# Reading a Binder Interface One Trial at a Time: Ribonuclease VapC

The target is Ribonuclease VapC from Nocardioides.

Target sequence: MYTAYVDSSLLVKVMLEEVESAAVREWVSGNIVLVSSRLLEAEMRRVAARSGIPQADASEALSYVNLVDVPPSAYFGAGIHPDPDLRTLDALHVTVATMIGVDAIATYDVKMAATANAVGLAVITPS

Starting binder sequence: MIKYWSEKELKEFAKERWKDKKTGKISLKYYKGRAKFYKKHYGESEEGEKYLKENFGELLELNKK

Here is the predicted structure of the unmutated complex.
């Protein structure tokens, strides 16, 4: 079954009204298995707090995604990631994605997209 | 409503994704691009080899060669 790792740049479109939001809402409702780390929950709830959006909306968006506990070894794997310009949180996300064995990273973030391609993962940008 | 996966559930899910469908054996060849990246950047350092052994040792050919 096709499996995609989603990050906050994509999932926030479910909570917000942006040009991509309609496409994202349709895409997350499809038959793709959506996964991410529990770090995504913190990110989404911080976005909701900053934007004055109810936490229930963050919870609804997160309900589309299976949230994986970050394995203890992922911190080491992320820490030694070869790209010196990759931010820690993104290094953790891509590390967890590779541990799960996803087919793609679904993201609107240009740096994350480049990072995914470098590790041999496909990139999804719903439109 | 939110679905949480433990580390155990992650490992069980990942194990099925790394299998060669014909042999049932774990193979880095199945994920050719990803295997190349990890061997290049992680597999040639003591730290990277330790990481690969600890996390993929039973599942990756790096510990079976």

Every structure and every outcome below was computed, not measured, and any of them could be wrong.

## Helix 1 at position 10

The first trial made one replacement, L10V, on the binder's first helix. My guess is that L10V weakened binding. In the starting design, L10 sat against the target's V68, P71, M99 and I100, a greasy patch that suits an aliphatic side chain. The V10 variant was not given a reliable placement, so its contacts cannot be compared. Valine is smaller than leucine, and may simply have filled this patch less well. L10 was kept.

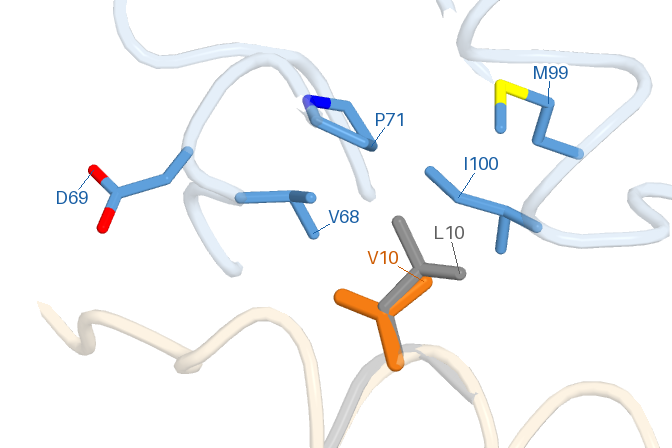
Close-up of L10V, with the old side chain in gray, the new one in orange and the target's V68, D69, P71, M99 and I100 in blue. Here and below, any dashes link polar atoms that lie close in one sampled model; a bond that most other predictions lack is treated as absent in the text.

## Helix 2 at positions 34 and 42

The second trial made the replacement R34A, on the binder's second helix. Of the two, the best design so far and the R34A variant, the better predicted binder was the variant. R34 had hydrogen-bonded through its side chain to the backbone of the target's V102 and rested on V119 and L121. A34 gave those up, leaving a hydrogen bond between its own backbone and that of V119. On contacts alone this looks like a loss, so they do not explain the gain. A34 was carried forward.

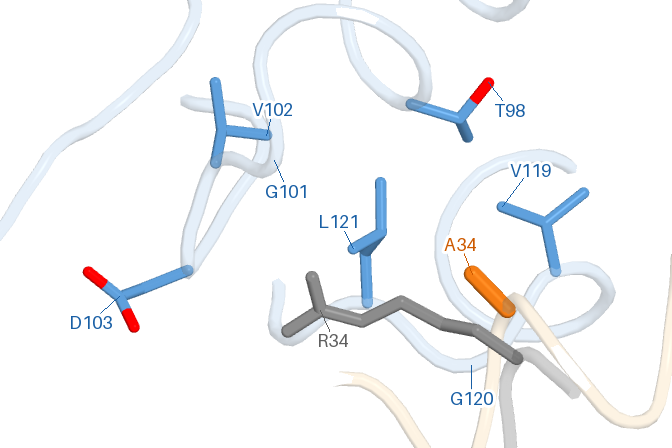
Close-up of R34A, old side chain gray and new one orange, with the target's T98, G101, V102, D103, V119, G120 and L121 in blue.

The third trial made the replacement Y42W, further along the same helix. Upon Y42W, the complex with the target was predicted to form far less readily. Y42 had hydrogen-bonded to the backbone of the target's G77 and H81 while lying against G77, I80, H81 and P82. No dependable placement emerged for W42, so what became of those contacts is unknown. Tryptophan is aromatic too, but bulkier, and the site may lack room for it. Y42 stayed.

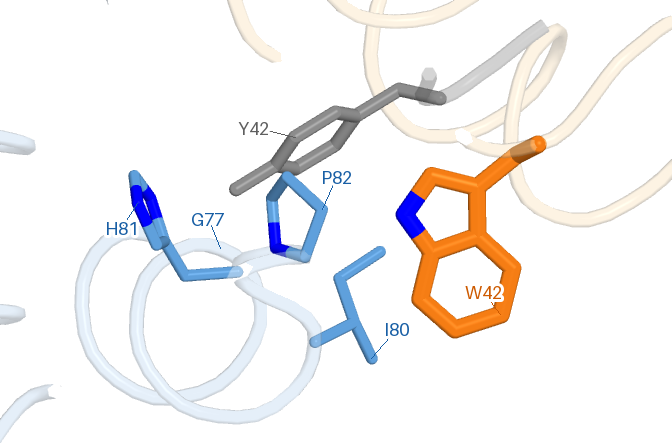
Close-up of Y42W, the variant laid onto the earlier design's pose, with the old side chain gray, the new one orange and the target's G77, I80, H81 and P82 blue.

## Helix 1 and its neighbors

The fourth trial returned to position 10 with L10M. My guess is that L10M left binding about unchanged. M10 kept its contact with the target's V68, M99 and I100 and lost only the one with P71. Methionine is close to leucine in size and also greasy, which probably explains why the exchange cost so little. With no gain predicted, L10 remained in the best design so far.

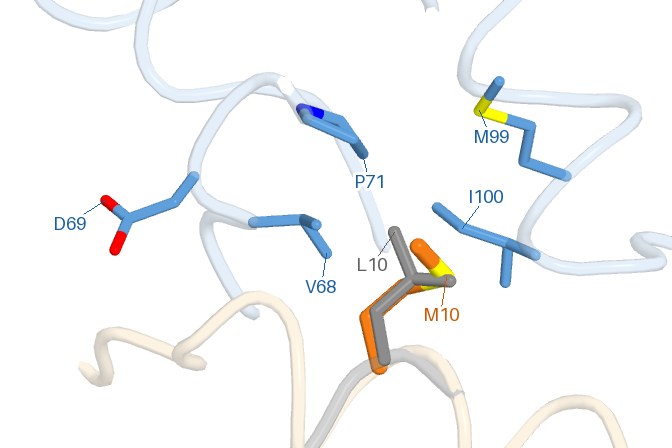
Close-up of L10M, old side chain gray and new one orange, beside the target's V68, D69, P71, M99 and I100 in blue.

The fifth trial combined S6Y, L10M, Y51Q and N55L. Of the two, the best design so far and this fourfold variant, the better predicted binder was the best design so far, by a wide margin. S6, in a loop, had only grazed the target's D69. On the third helix, Y51 had leaned on S73, F76, G77 and M99, and N55 had hydrogen-bonded to S73. None of the four new side chains was placed with confidence. L10M alone had been nearly neutral, so suspicion falls on the other three, perhaps on the loss of Y51's aromatic ring, but the trial cannot separate them. None was kept.

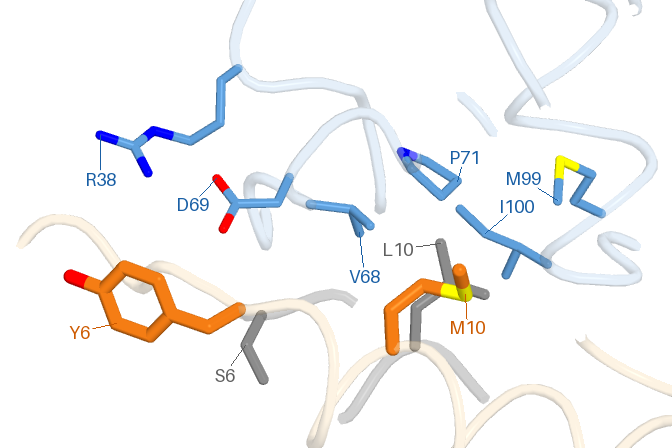
Close-up of L10M and S6Y, old side chains gray and new ones orange, with the target's R38, V68, D69, P71, M99 and I100 in blue.

The sixth trial combined E7R, R17K, G33N and F37L. Upon these replacements, the complex with the target was predicted to form less readily. On helix 1, R17 had made a salt bridge with the target's D103 and hydrogen bonds to T3 and to the backbone of M1 and G101. K17 kept the salt bridge and the M1 bond but lost the other two. On helix 2, F37 had covered H81, P82, A118 and V119, whereas L37 just touched V119. E7 had rested on P71, and R7 made only light contact there. G33 had brushed V119 and G120, and N33 reached nothing steadily. The smaller, non-aromatic L37 may have covered less of the target, though the four effects cannot be untangled. The earlier residues all stayed.

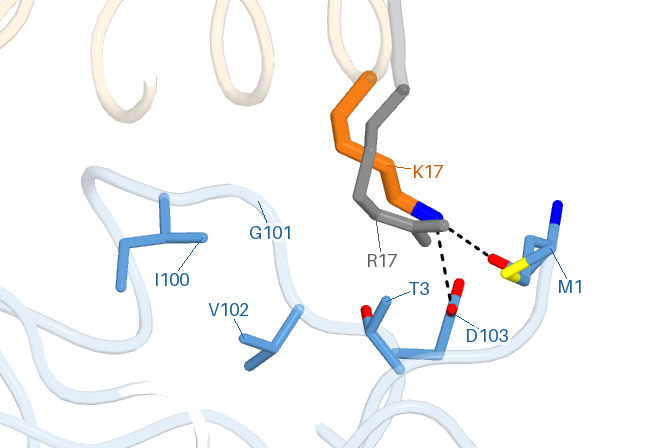
Close-up of R17K, old side chain gray and new one orange, among the target's M1, T3, I100, G101, V102 and D103 in blue.

The seventh trial combined I2Q, E7Y, A14K and F37L. My guess is that this set weakened binding severely. I2, in the loop before the binder's strand, had nestled against the target's S59, L62 and L67, and A14, on helix 1, had sat on I100. The model settled on no trustworthy position for any of the four newcomers. Polar Q2 and charged K14 would both be expected to suit greasy surroundings poorly, yet the blame cannot be assigned to either. The best design so far was unchanged.

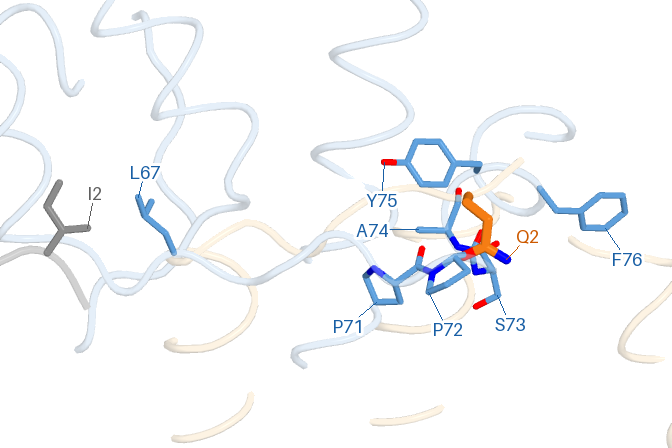
Close-up of I2Q, the variant laid onto the earlier design's pose, old side chain gray and new one orange, with the target's L67, P71, P72, S73, A74, Y75 and F76 in blue.

## The face of helix 2, with position 10

The eighth trial combined L10M, Y30E, G33K and A34R. Of the two, the best design so far and this variant, the better predicted binder was the variant. K33 hydrogen-bonded to the backbone of the target's N117 and lay on G120, where G33 had made only slight contact. The restored R34 hydrogen-bonded to the backbone of V102 and G120 and rested on T98 and L121. E30 brushed G120, L121 and A122, and M10 held the same four contacts as L10. The long, charged K33 and R34 could plausibly reach backbone groups that glycine and alanine side chains cannot, but the set was tested only as a whole. All four were carried forward, so arginine was back at position 34.

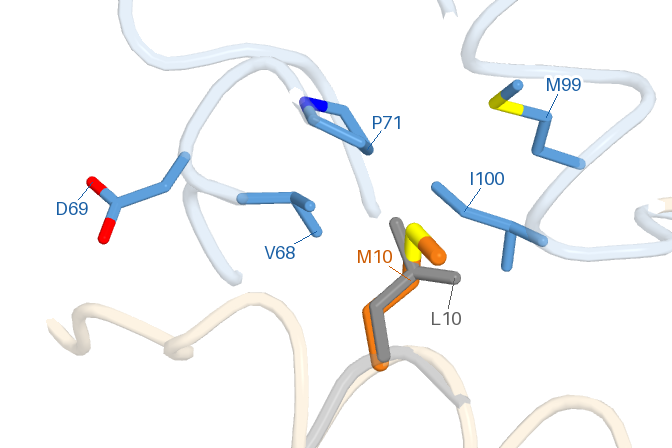
Close-up of L10M, old side chain gray and new one orange, with the target's V68, D69, P71, M99 and I100 in blue.

## The binder's strand and helix 1

The ninth trial made the replacement W5Q, on the binder's strand. Upon W5Q, the complex with the target was predicted to form about as readily. W5 had covered the target's V35, N66 and V68 and hydrogen-bonded to N66. Q5 kept only V68 from that list, but the backbone hydrogen bonds to L67 and D69 survived. Those bonds do not depend on the side chain, which may be why so much lost surface mattered so little. W5 stayed in place.

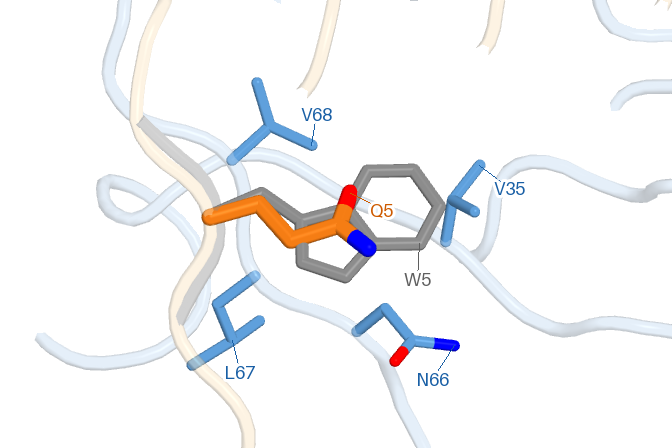
Close-up of W5Q, old side chain gray and new one orange, with the target's V35, N66, L67 and V68 in blue.

The tenth trial combined Y4W, F13Y, D20E and K21R. My guess is that together they weakened binding. Y4, on the strand, had hydrogen-bonded to the target's E41 and lain against R38, E41 and L67; W4 retained only L67. On helix 1, Y13 gained a hydrogen bond to T3 but lost F13's contact with V33. E20 picked up a hydrogen bond to the backbone of M1, and position 21 touched nothing before or after. Losing the polar link to E41 may have outweighed the new bonds, though this set does not isolate it. None of the four was kept.

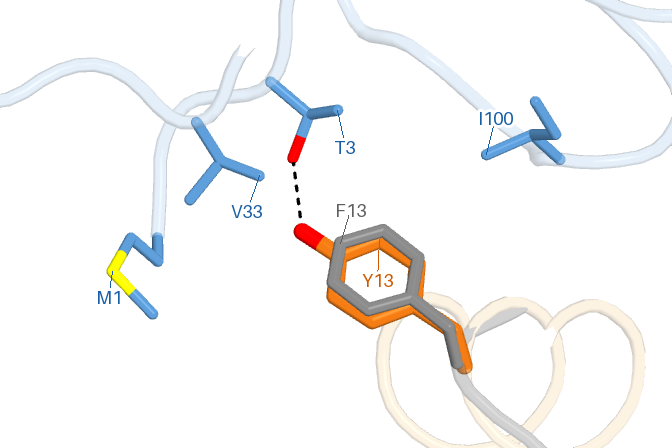
Close-up of F13Y, old side chain gray and new one orange, with the target's M1, T3, V33 and I100 in blue.

## Positions 21, 23 and 57

The eleventh trial combined K21M and T23A, near the end of helix 1, with G57K on helix 3. Of the two, the best design so far and this variant, the better predicted binder was the variant. None of the three positions had a steady contact with the target, before or after. The contacts therefore offer no explanation, and any benefit would have to be indirect. All three were carried forward.

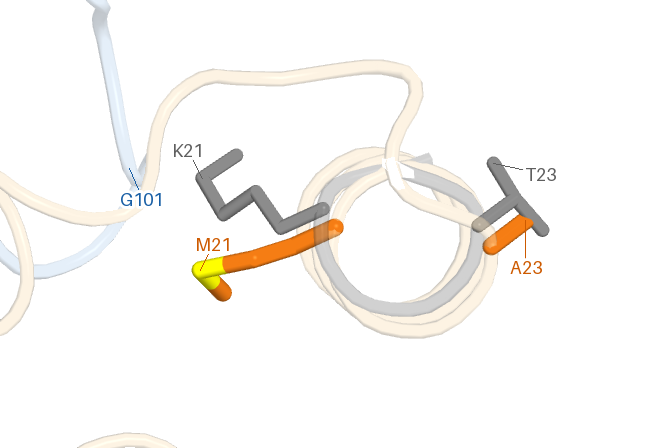
Close-up of T23A and K21M, old side chains gray and new ones orange, with the target's G101 in blue.

## Helix 1 and the far end of helix 3

The twelfth trial combined E7N, F13M and F56A. Upon these replacements, the complex with the target was predicted to form less readily. N7 still rested on the target's P71 and added a hydrogen bond to the backbone of D69. M13 kept I100 and met V35, but lost T3 and V33. On helix 3, F56 had lain against T98 and M99, and A56 reached neither. Two aromatic rings were lost from greasy surroundings, a likely but unproven cause. The earlier residues stayed.

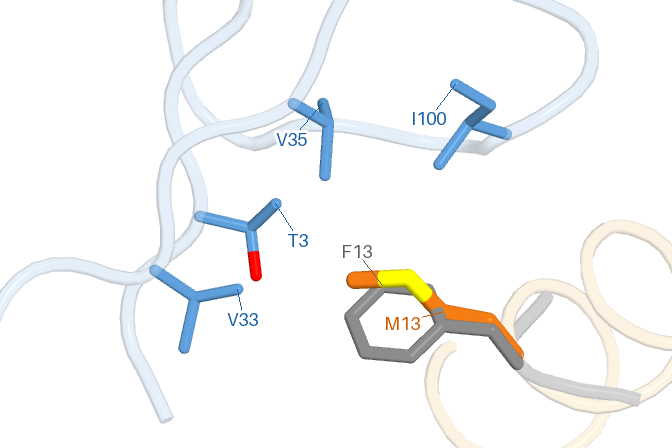
Close-up of F13M, old side chain gray and new one orange, with the target's T3, V33, V35 and I100 in blue.

The thirteenth trial combined R17E, D20E and R34E. My guess is that this set weakened binding drastically. E17 placed a negative charge near the target's negative D103, where R17 had formed a salt bridge. E34 only skimmed T98, V119 and L121 and lost R34's hydrogen bonds to the backbone of V102 and G120. E20 did gain a hydrogen bond to the backbone of M1. Repulsion at D103 is the plainest suspect, though R34E changed at the same time. Both arginines and D20 were retained.

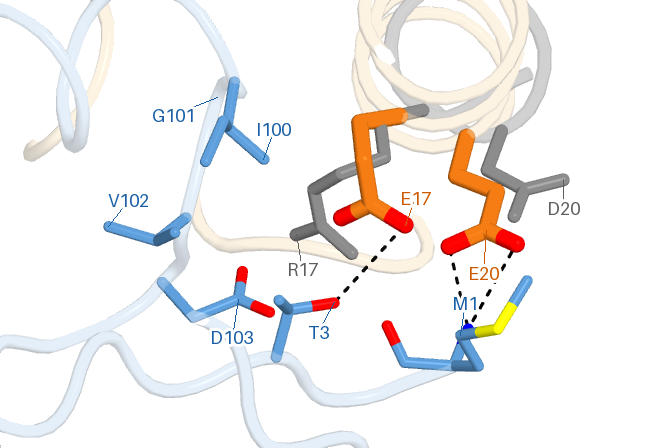
Close-up of R17E and D20E, old side chains gray and new ones orange, with the target's M1, T3, I100, G101, V102 and D103 in blue.

## The loops at positions 6 and 26

The fourteenth trial combined S6T and I26T. Of the two, the best design so far and this variant, the better predicted binder was the variant. T6 grazed the target's D69 just as S6 had, and T26 grazed D103 just as I26 had. Elsewhere, R17 lost its hydrogen bond to T3, and R34 lost some contacts too, so the contacts do not account for the gain. Both threonines were carried forward.

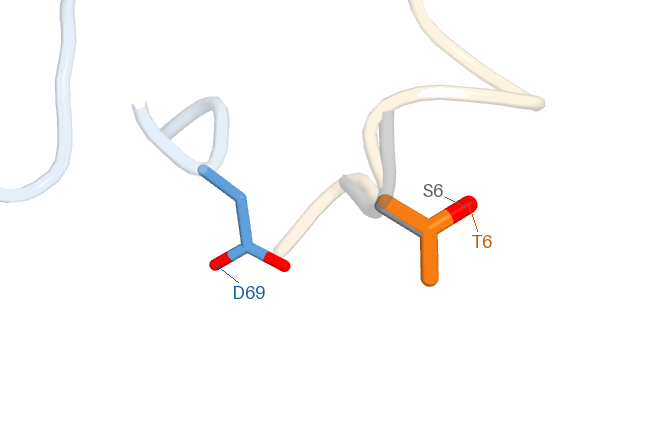
Close-up of S6T, old side chain gray and new one orange, with the target's D69 in blue.

## The strand and helix 2

The fifteenth trial combined K3T and Y42F. Upon these replacements, the complex with the target was predicted to form less readily. K3 had hydrogen-bonded to the backbone of the target's S63 and lain on N66; T3 of the binder kept only the backbone pairing with L67. F42 still touched G77, I80 and P82, but lost the hydrogen bond to the backbone of G77. Phenylalanine has no hydroxyl group, so that bond could not be replaced. Which change cost more is unknown, and K3 and Y42 both stayed.

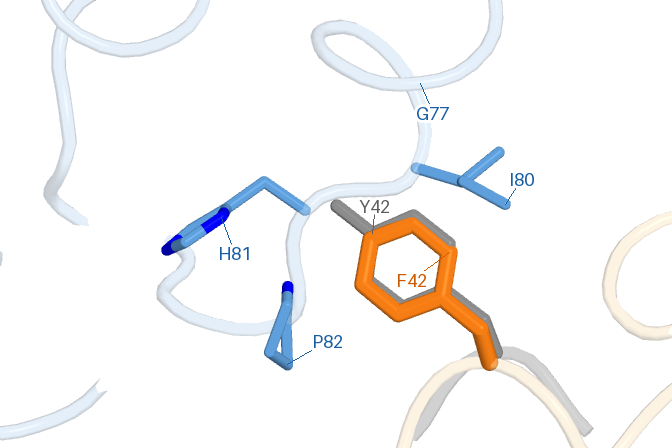
Close-up of Y42F, old side chain gray and new one orange, with the target's G77, I80, H81 and P82 in blue.

The sixteenth trial combined Y38L, on helix 2, with N63L, near the end of helix 3. My guess is that the pair strengthened binding. Y38 had hydrogen-bonded to the target's T98 and rested on T98 and V119; L38 made no steady contact, and position 63 had none either way. Meanwhile, the binder's Y31 gained hydrogen bonds to D103 and to the backbone of V102, and W18 settled on G101. Those new contacts may have compensated for Y38, but the link is uncertain. Both leucines were carried forward.

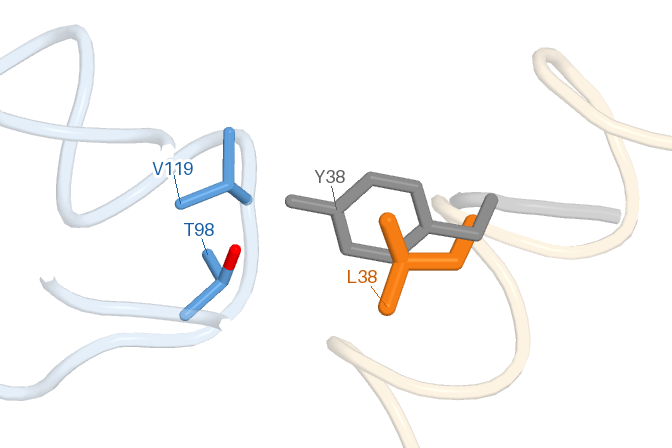
Close-up of Y38L, old side chain gray and new one orange, with the target's T98 and V119 in blue.

The seventeenth trial made the replacement K33L. Of the two, the best design so far and the K33L variant, the better predicted binder was the best design so far. K33 had hydrogen-bonded to the backbone of the target's N117 and covered A118 and G120. L33 only skimmed V119 and G120. Leucine's side chain cannot hydrogen-bond, which probably explains at least part of the loss. K33 stayed.

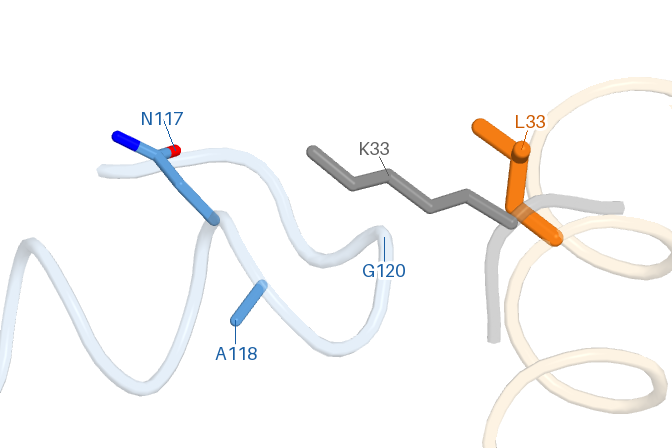
Close-up of K33L, old side chain gray and new one orange, with the target's N117, A118 and G120 in blue.

## Position 17, with positions 41 and 54

The eighteenth trial combined R17S with H41N on helix 2 and E54D on helix 3. Upon these replacements, the complex with the target was predicted to form far less readily. S17 kept a hydrogen bond to the backbone of the target's G101 but lost the salt bridge with D103, the bond to the backbone of M1 and the contact with T3. N41 still rested on P82, as H41 had, and position 54 touched nothing in either version. The lost charge pairing is the likeliest reason, though not an isolated one. None of the three was kept.

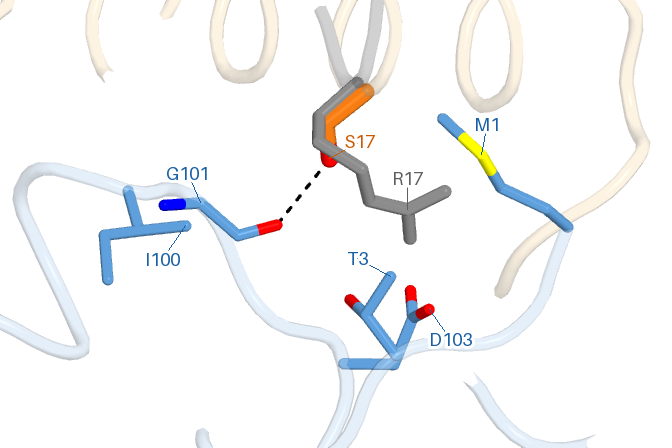
Close-up of R17S, old side chain gray and new one orange, with the target's M1, T3, I100, G101 and D103 in blue.

The overall best was therefore the design carrying Y38L and N63L, predicted to bind far better than the starting one.

Final binder sequence: MIKYWTEKEMKEFAKERWKDMKAGKTSLKEYKKRAKFLKKHYGESEEGEKYLKENFKELLELLKK

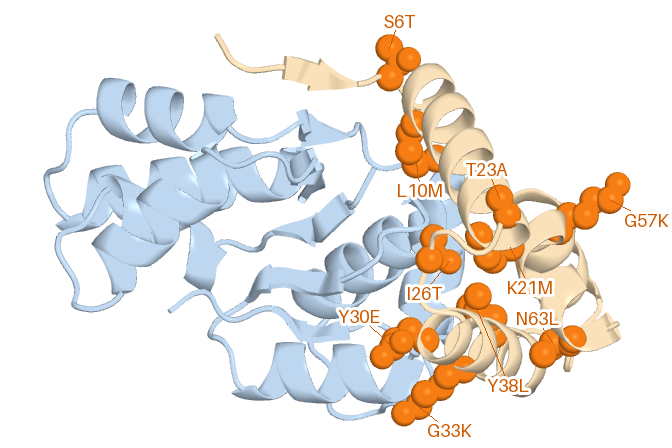
The whole final complex, with the target in pale blue, the binder in pale orange and the side chains that differ from the start shown as orange spheres.

## What this target wants from a binder

The predictions favor a positive charge at position 17, facing the target's D103. Arginine was the best residue tried; sets containing lysine, serine or glutamate there all lost, the last two heavily, although no trial tested position 17 alone.

Position 10 favors a greasy side chain of leucine's or methionine's size against V68, M99 and I100, and the smaller valine did worse on its own. Position 42 favors tyrosine: tryptophan alone was strongly disfavored, and phenylalanine lost in a pair. Position 33 favors lysine, which can reach the backbone of N117; leucine alone did worse.

The evidence is softer elsewhere. Keeping I2, Y4, F13, F37, Y51 and F56 looks prudent, since every set that replaced them lost, but none was tested singly. Position 34 depends on context: alanine beat arginine early on, arginine returned in a winning set, and glutamate appeared in a heavily losing one. W5 makes many contacts, yet glutamine nearly matched it, so a large contact area does not prove a large contribution.

The things to avoid, then, are negative charge near D103, excess bulk at position 42 and a shortened side chain at position 10. Some predicted gains came from positions with little or no target contact, so residues outside the interface deserve trials too, even when their effects cannot be explained.